A binder for this site has to cover hydrophobic side chains on the target's helices while accommodating the charged and polar groups that lie among them. The target is a Death-on-curing family protein from Paucilactobacillus, possibly a single domain of it, and the binder is an antibody Fv. All structures and changes in binding described here come from computation, not from laboratory measurement.

Target sequence: MNNIIYLTADIVIAINHQIVEINGVPKQKASIKDSKALESLIALPKQTSFGQELYPSMSAKAAIIFIKIIKKHVFADANKRTAVISLLWFLRKNNYNLNVNQKQLADYTLLIAKTDDNQLNYNNIIRWIDERISKTV

Starting Fv: VH: EVQLVESGGGLVQPGGSLKLSCAASGFTISIDWAHWVRQASGKGLEWVGRIKDKTDGLATAYAASMRGRLTISRDDSKNTAFLQMNSLKSDDTAMYYCVIRGFFGASQWGQGTLVTVSS VL: DIVMTQSPLSLSVTPGEPASISCRSSQSLVDGDGFTRLEWYLQKPGQSPQPLIYLVSDRYSGVPDRFSGSGSGTDFTLKIIRVEAEDAGTYYCMQGLQDPLTFGQGTRLEIK

The two are predicted to dock like this:
């Protein structure tokens, strides 16, 4: 909205396809299991209630798309890696770096994936991202 | 099946022009940067130029040795990138490769198209 | 421009023995997200370059685990634990950090 470059369904699909084709186990296929869920989750960063954005900060927008790609299982394969790359894409296209190493990010992604949906603390995840991003310009 | 297929190479006289194409199938290139890399016979690999994706404004860059003689473009609706070469010289003779580079992933390479510049 | 320097430029190895190729960059290849943009390629005679390794150590799908990459910052190594006849060709490192993309000079691997 404020010159923010958002993920679209087509972008996330392309990311998933590249991951499966490059790093996939033989016979894995890039395919969508739930296209309606994908369209819904890419809309979340812009969601408003009573004229106010539900996810007003960059870290909140990044967090909500990251969490939902992990948890909604919209793809046949590579949902976690798709979430990671989509997060990095979103941040970098908006001139943010995520100051973590690959292992830290992989471990955190796995923690979110293993946590039951009703036990996820979205504010903690938003804060985790917020503490680790910096503007590149 | 994921493929990159270059075409448009061939024999051309010095001073001539060629337009190379790089058609992708089995994957979409719209979020990726498209690079061109060349290799003269028996030589190493040399970057020629690239075009960024639409979200980065389709910005182009070219190798200094080729500056002013190239135009790189893309048509995402055709899933294709292009390299227009003008004022060709004999030392432009090389195999030309299309290289599609994912943002945080790896590269896809075509098989190449041969450009021969000879009088 | 980032200069990529390979050594050795030629290597002859007995099948089943290890091989090691070094690549050095003239500056750090670490980007703003902490990823190191170093890649390895194999070009077999008469073929286009084929990707082996990206991000220093990540193998492309279908690349055997006898290939491994390591290193940090400016110093990188490609190792082949047990060389096989099909490994013959010219190996290139490449930096993917900035324009222009630059390649090492190549290392020709021959199988005795």
């Amino acid at each position: 909205m404020n010159n923010i470059i958002y993920l679209t369904a087509d972008i996330v699909i392309a990311i998933n396809h590249q991951i499966v084709e490059i790093n996939g186990v033989p016979k894995q296929k890039a395919s969508i299991k739930d296209s309606k869920a994908l369209e819904s989750l890419i809309a979340l960063p812009k969601q408003t209630s009573f004229g106010q954005e539900l996810y007003p900060s960059m870290s909140a927008k990044a967090a909500i798309i990251f969490i939902k790609i992990i948890k909604k299982h919209v793809f046949a394969d590579a949902n976690k890696r798709t979430a990671v790359i989509s997060l990095l894409w979103f941040l970098r296209k908006n001139n943010y770096n995520l100051n973590v190493n690959q292992k830290q990010l992989a471990d955190y992604t796995l923690l979110i994936a293993k946590t039951d949906d009703n036990q996820l603390n979205y504010n903690n995840i938003i804060r985790w991202i917020d503490e680790r991003i910096s503007k590149t310009v | 099946e994921v493929q990159l297929v270059e075409s448009g190479g061939g024999l051309v006289q010095p001073g001539g022009s060629l337009k190379l194409s790089c058609a992708a199938s089995g994957f979409t290139i719209s979020i990726d940067w498209a690079h061109w890399v060349r290799q003269a016979s028996g030589k190493g690999l040399e970057w020629v130029g690239r075009i960024k994706d639409k979200t980065d404004g389709l910005a182009t860059a070219y190798a200094a040795s080729m500056r002013g003689r190239l135009t790189i473009s893309r048509d995402d609706s055709k899933n294709t990138a292009f390299l227009q070469m003008n004022s060709l010289k004999s030392d432009d003779t090389a195999m030309y490769y299309c290289v599609i580079r994912g943002f945080f992933g790896a590269s896809q390479w075509g098989q190449g198209t041969l450009v021969t510049v000879s009088s | 421009d980032i200069v990529m320097t390979q050594s050795p430029l030629s290597l002859s190895v007995t099948p089943g023995e290890p091989a090691s190729i070094s690549c050095r960059s003239s500056q750090s290849l670490v980007d703003g997200d902490g990823f190191t943009r170093l890649e390895w390629y194999l070009q077999k005679p008469g073929q286009s370059p084929q990707p082996l390794i990206y991000l220093v150590s990540d193998r492309y799908s279908g690349v055997p685990d006898r290939f491994s990459g390591s290193g940090s910052g400016t110093d990188f190594t490609l190792k082949i634990i047990r060389v096989e006849a099909e490994d013959a060709g010219t190996y290139y490192c490449m930096q993917g950090l900035q324009d222009p993309l630059t390649f090492g000079q190549g290392t020709r691997l021959e199988i005795k």

Residues are numbered sequentially along each chain, not by an antibody scheme. Fv residues are labelled VH or VL, and unlabelled residues in a contact belong to the target. Each mutant is built from and compared with the template, meaning the best design so far.

## Mutant 1: VL Leu55 to Asp

VL Leu55, in CDR-L2, only grazes target Gln102. Swapping it for Asp is predicted to be harmless, and the template stays as it is. The Asp finds no steady partner, and VH Thr55 loses contact with Ile5. The position probably contributes too little for the added charge to matter.

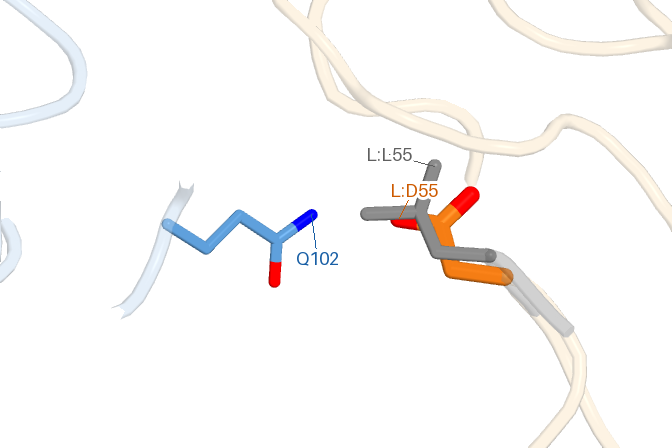
VL Leu55 to Asp beside target Gln102, with the old side chain in gray, the new one in orange and target residues in blue. Each close-up shows one of several predicted models, with close polar atoms joined by dashes; the text counts only contacts that most of the models share.

## Mutant 2: VH Phe104 to Met

VH Phe104, in CDR-H3, rests against helical Ile85. With Met here, the mutant scores level with the template and is not kept. Met retains the Ile85 contact, although VL Tyr54 slips off Ile22. A flexible hydrophobic chain can apparently stand in for the ring.

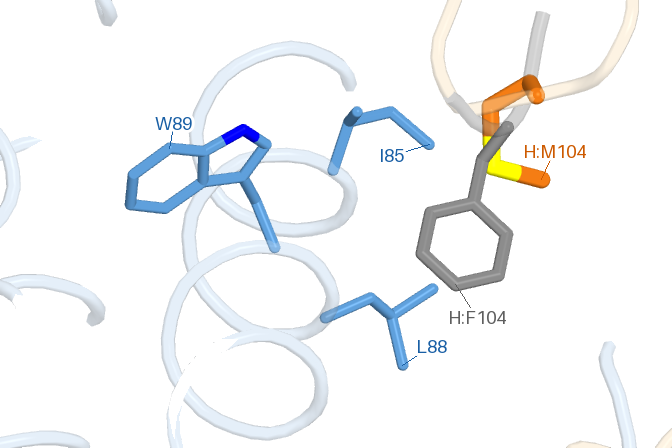
VH Phe104 to Met near target Ile85, Leu88 and Trp89.

## Mutant 3: VL Asp33 to Glu

VL Asp33, in CDR-L1, forms a salt bridge with Arg92 and a hydrogen bond to the backbone of Leu98. Lengthening it to Glu is predicted to be harmful. Glu keeps the salt bridge and lies against Leu88, Asn97 and Leu98, but the hydrogen bond disappears. The longer side chain may fit less well between helix and strand, even with the same charge.

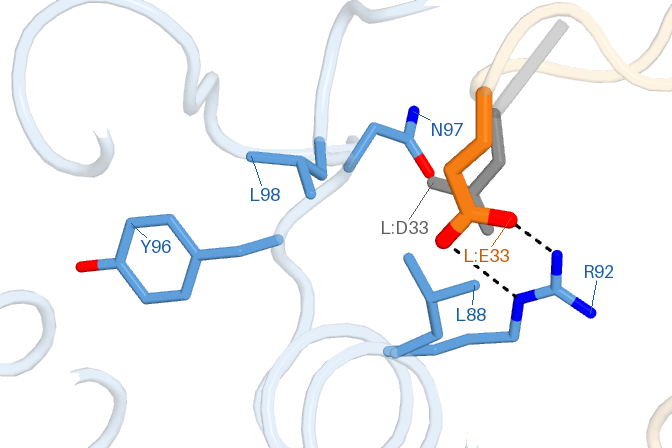
VL Asp33 to Glu among target Leu88, Arg92, Asn97 and Leu98.

## Mutant 4: VH Phe103 to Asp

VH Phe103, in CDR-H3, nestles against Leu88, Trp89 and Arg92 on one helix. The swap to Asp scores far below the template. The complex can no longer be modelled with confidence, so no new contacts can be assigned. The likely cause is that a small, strongly hydrated carboxylate replaces a ring covering hydrophobic surface.

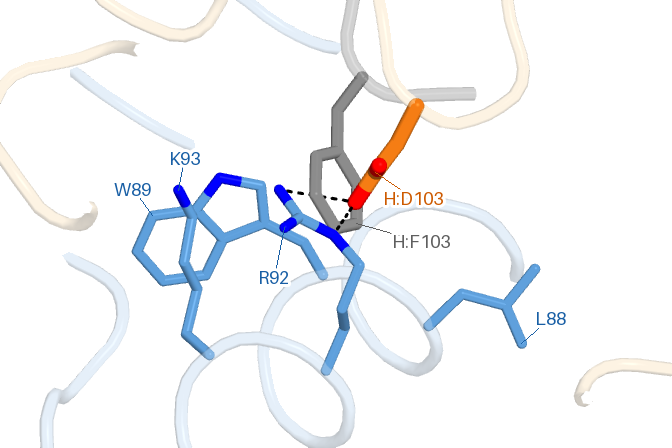
VH Phe103 to Asp with target Leu88, Trp89, Arg92 and Lys93.

## Mutant 5: VH Phe103 to Ile

The same ring, bearing on Leu88, Trp89 and Arg92, is now swapped for Ile. This is predicted to be harmful, though less so than Asp. Ile reaches Trp89 and Arg92 but not Leu88. Elsewhere, VL Asp58 gains a salt bridge with Arg81, and VL Tyr54 loses its hydrogen bond to Asn23. Together, the two swaps suggest that this patch needs both hydrophobicity and the reach of a large side chain.

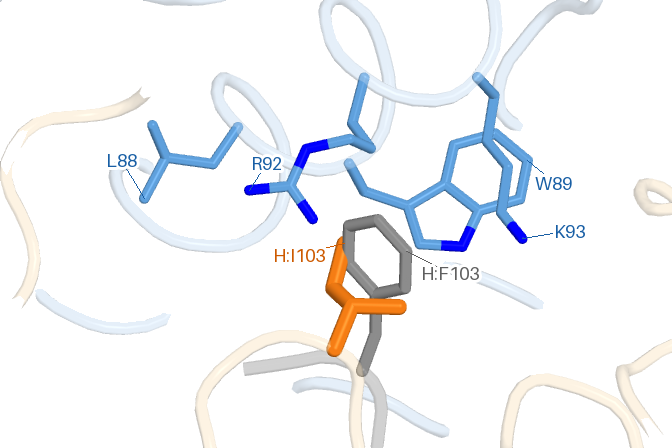
VH Phe103 to Ile with target Leu88, Trp89, Arg92 and Lys93.

## Mutant 6: VH Asp56 to Val, VH Gly102 to Ser, VL Leu55 to Gln

VH Asp56, in CDR-H2, lies against Lys93 and forms a salt bridge with it, while VH Gly102 in CDR-H3 skims Gln18 and VL Leu55 skims Gln102. Changing them to Val, Ser and Gln, respectively, is predicted to be very harmful. Val only brushes Lys93, and the other two positions remain marginal. The lost salt bridge is the most plausible cause, but the combined mutant does not isolate it.

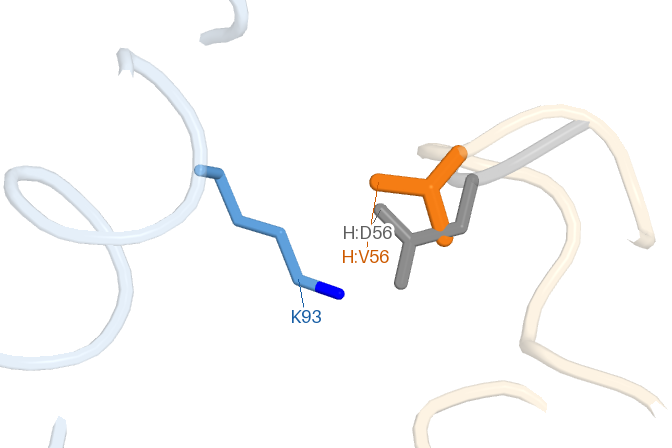
VH Asp56 to Val beside target Lys93.

## Mutant 7: VH Gly26 to Ser

VH Gly26, in CDR-H1, hydrogen-bonds to His17 through its backbone. The Ser mutant scores about the same as the template, which is retained. The hydrogen bond persists, presumably because a main-chain contact is indifferent to a small added side chain.

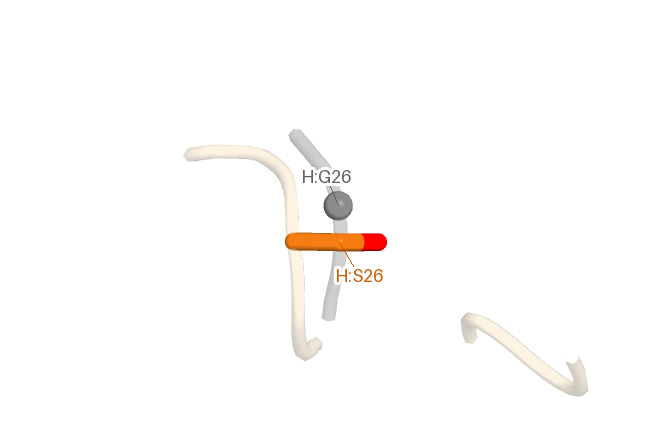
VH Gly26 to Ser, with no target residue close enough to be drawn.

## Mutant 8: VL Asp31 to Glu

VL Asp31, in CDR-L1, sits at the edge of contact with Arg92. Extending it to Glu is predicted to be harmless but brings no gain. Glu does form a salt bridge with Arg92. That arginine already pairs with VL Asp33, so another carboxylate may add little.

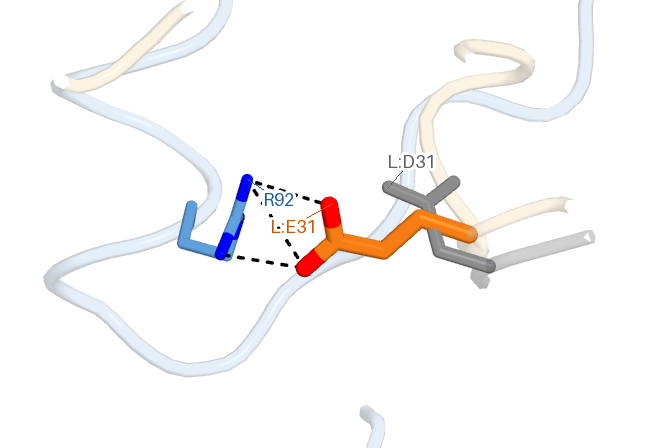
VL Asp31 to Glu beside target Arg92.

## Mutant 9: VH Asp56 to Tyr, VH Gly102 to Met, VL Phe35 to Glu

In the template, VH Asp56 pairs with Lys93, VH Gly102 grazes Gln18, and VL Phe35 in CDR-L1 leans on Leu88 and Gln102. The mutant carrying Tyr, Met and Glu at these positions scores far below it. No reliable arrangement of the complex emerges. Losing the acid at Lys93 and putting a charge beside Leu88 could each be costly, and neither can be separated from the effect of Met.

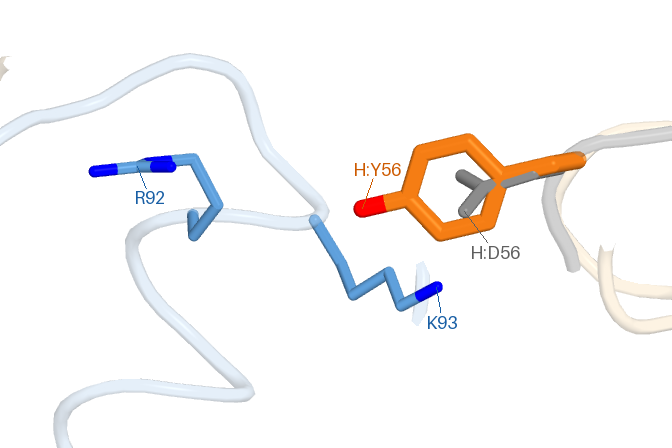
VH Asp56 to Tyr near target Arg92 and Lys93, with the mutant laid onto the earlier design's pose.

## Mutant 10: VL Ser61 to Arg

VL Ser61, in CDR-L2, makes a backbone-to-backbone hydrogen bond with Ile22. The swap to Arg is predicted to be helpful, and this mutant becomes the template. Arg preserves that bond, lies along Glu21 and donates a hydrogen bond to the backbone of Val20. The gain probably comes from engaging more of this helix end, where exposed carbonyls and a nearby acid suit a positive group.

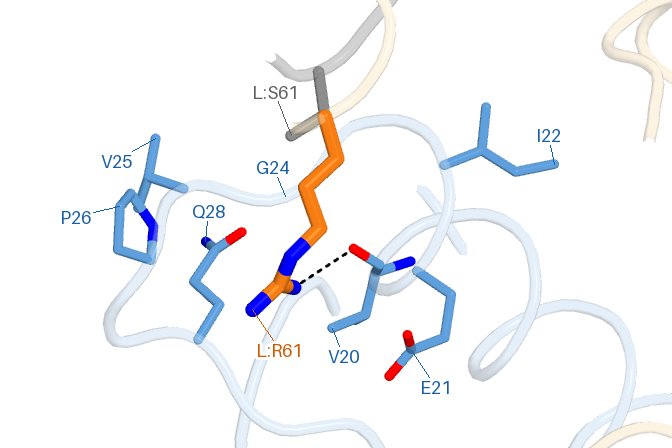
VL Ser61 to Arg near target Val20, Glu21 and Ile22.

## Mutant 11: VH Ile31 to Glu

VH Ile31, in CDR-H1, covers helical Ile11 and Ala14. Placing Glu here drops the mutant far below the template. Glu still touches both residues, but VH Thr55 no longer rests on Lys93, and VL Asp33 loses its hydrogen bond to Leu98. A carboxylate is probably a poor partner for this nonpolar patch, and nearby target Asp10 may repel it.

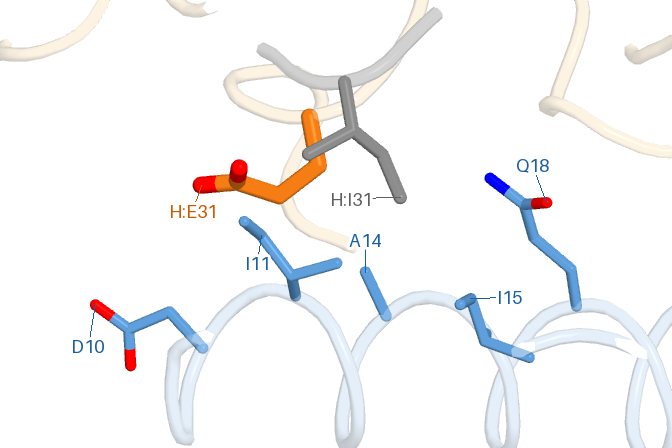
VH Ile31 to Glu near target Asp10, Ile11 and Ala14.

## Mutant 12: VL Asp31 to Phe

In the current template, VL Asp31 forms a salt bridge with Arg92. Replacing it with Phe is predicted to be harmless, and the swap is not adopted. The ring lies against Arg92, while VL Asp33 loses its bonds to Arg92 and Leu98 and VH Thr55 leaves Ile5. Contact between ring and arginine may compensate, or these polar bonds may matter little. Their loss alone is therefore a doubtful explanation for mutants 3 and 11.

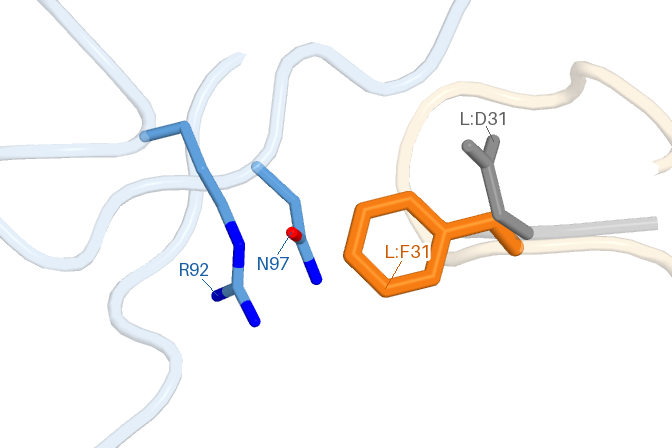
VL Asp31 to Phe near target Arg92 and Asn97.

## Mutant 13: VH Thr55 to Asn

VH Thr55, in CDR-H2, touches Ile5, Trp89 and Lys93 and hydrogen-bonds to the lysine. Asn scores neither above nor below it to any clear degree, so Thr stays. Asn keeps the packing without the hydrogen bond, and VH Phe104 picks up Ile22. Filling this space seems to matter more than the bond does.

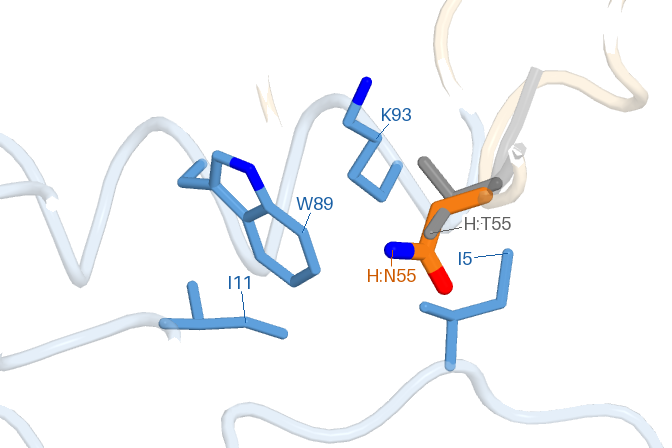
VH Thr55 to Asn among target Ile5, Trp89 and Lys93.

## Mutant 14: VH Gly102 to Phe

VH Gly102 has no side chain and makes only a glancing contact with Gln18. With Phe in its place, the mutant scores above the template and replaces it. The ring settles against Gln18 and Ile22, and VH Phe104 also reaches Ile22, although VL Arg61 loses its packing against Glu21. Phe probably fills vacant space along this helix. Ser and Met appeared here only alongside other swaps, so their own effects remain unknown.

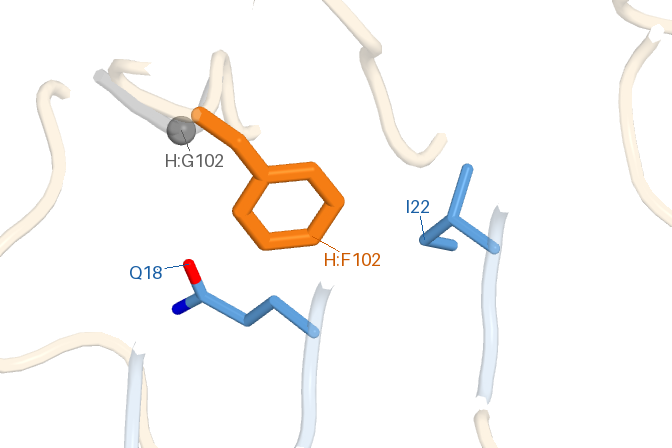
VH Gly102 to Phe beside target Gln18 and Ile22.

## Mutant 15: VH Asp53 to Gln

VH Asp53, in CDR-H2, forms a salt bridge with Lys93, as does nearby VH Asp56. The neutral Gln is predicted to be harmful and is not carried forward. It makes only slight contact with Trp89 and Lys93. VH Thr55 also loses Trp89 and its hydrogen bond to Lys93, and VH Ile31 loses Ile11. The charge pair appears to help seat this whole side of VH.

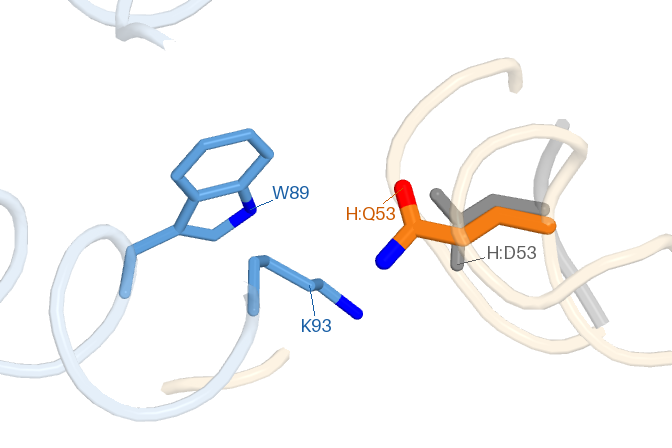
VH Asp53 to Gln near target Trp89 and Lys93.

## Mutant 16: VH Ile31 to Trp, VL Gly34 to Tyr, VL Arg61 to Val

VH Ile31 covers Ile11 and Ala14, and VL Gly34 in CDR-L1 just brushes Val100 and Gln102. VL Arg61 now pairs with Glu21 and hydrogen-bonds to the backbones of Val20, Ile22 and Pro26. Swapping the three for Trp, Tyr and Val, respectively, is predicted to be helpful, and the mutant becomes the template.

Trp touches Ile11 but not Ala14. Tyr fits against Val84, Leu88, Gln102 and Leu105, and its backbone hydrogen-bonds to Gln102 and the backbone of Val100. Val gives up the side-chain bonds of Arg but keeps the main-chain bond to Ile22 and rests on Ile22, Asn23 and Gly24. Meanwhile, VL Asp33 trades its Arg92 salt bridge for contact with Asn99 and Val100, and VL Phe35 leaves Gln102. The hydrophobic surface covered by Tyr is a plausible source of the gain, but no swap can be credited individually.

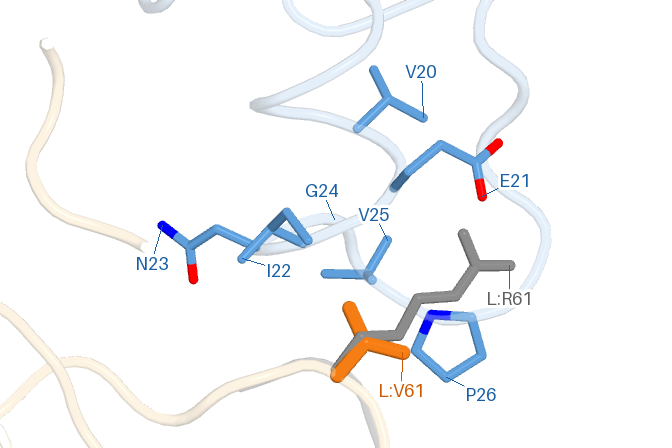
VL Arg61 to Val near target Glu21, Ile22, Asn23 and Gly24.

## The resulting Fv

Mutant 16 is the best design overall. It scores far above the starting Fv, and its interface is predicted with confidence. It differs from the start by VH Ile31 to Trp, VH Gly102 to Phe, VL Gly34 to Tyr and VL Ser61 to Val.

Final Fv: VH: EVQLVESGGGLVQPGGSLKLSCAASGFTISWDWAHWVRQASGKGLEWVGRIKDKTDGLATAYAASMRGRLTISRDDSKNTAFLQMNSLKSDDTAMYYCVIRFFFGASQWGQGTLVTVSS VL: DIVMTQSPLSLSVTPGEPASISCRSSQSLVDGDYFTRLEWYLQKPGQSPQPLIYLVSDRYVGVPDRFSGSGSGTDFTLKIIRVEAEDAGTYYCMQGLQDPLTFGQGTRLEIK

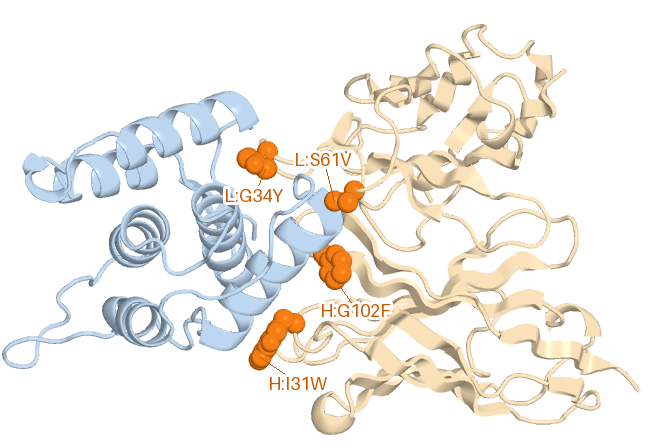
The final complex, with the target in pale blue, the Fv in pale orange and side chains that differ from the start as orange spheres.

## What the target asks of a binder

The predictions favor large hydrophobic side chains across the helices. VH Phe103 covers Ile85, Leu88, Trp89 and Arg92 and outperforms both replacements tested. VH Phe102 covers Gln18 and Ile22, while VH position 104, over Ile85, accepts Phe or Met. The best design also has a nonpolar residue at VH position 31 against Ile11, VL Phe35 against Leu88, and VL Tyr34 against Val84, Leu88 and Leu105, though that Tyr was never tested alone.

Among polar contacts, the predictions favor acids facing Lys93: VH Asp53 and, on less direct evidence, VH Asp56. Charge pairing with Arg92 looks more negotiable, although VL position 33 prefers Asp to Glu. At VL position 61, Arg outperforms Ser and Val is compatible with the best design, each keeping the backbone bond to Ile22 while touching more of its surroundings. VH positions 26 and 55 and VL positions 31 and 55 tolerate the single swaps tried without gain.

The changes predicted to be most worth avoiding are acids on the hydrophobic patches at VH positions 31 and 103, a smaller side chain at VH position 103, and removal of negative charge beside Lys93.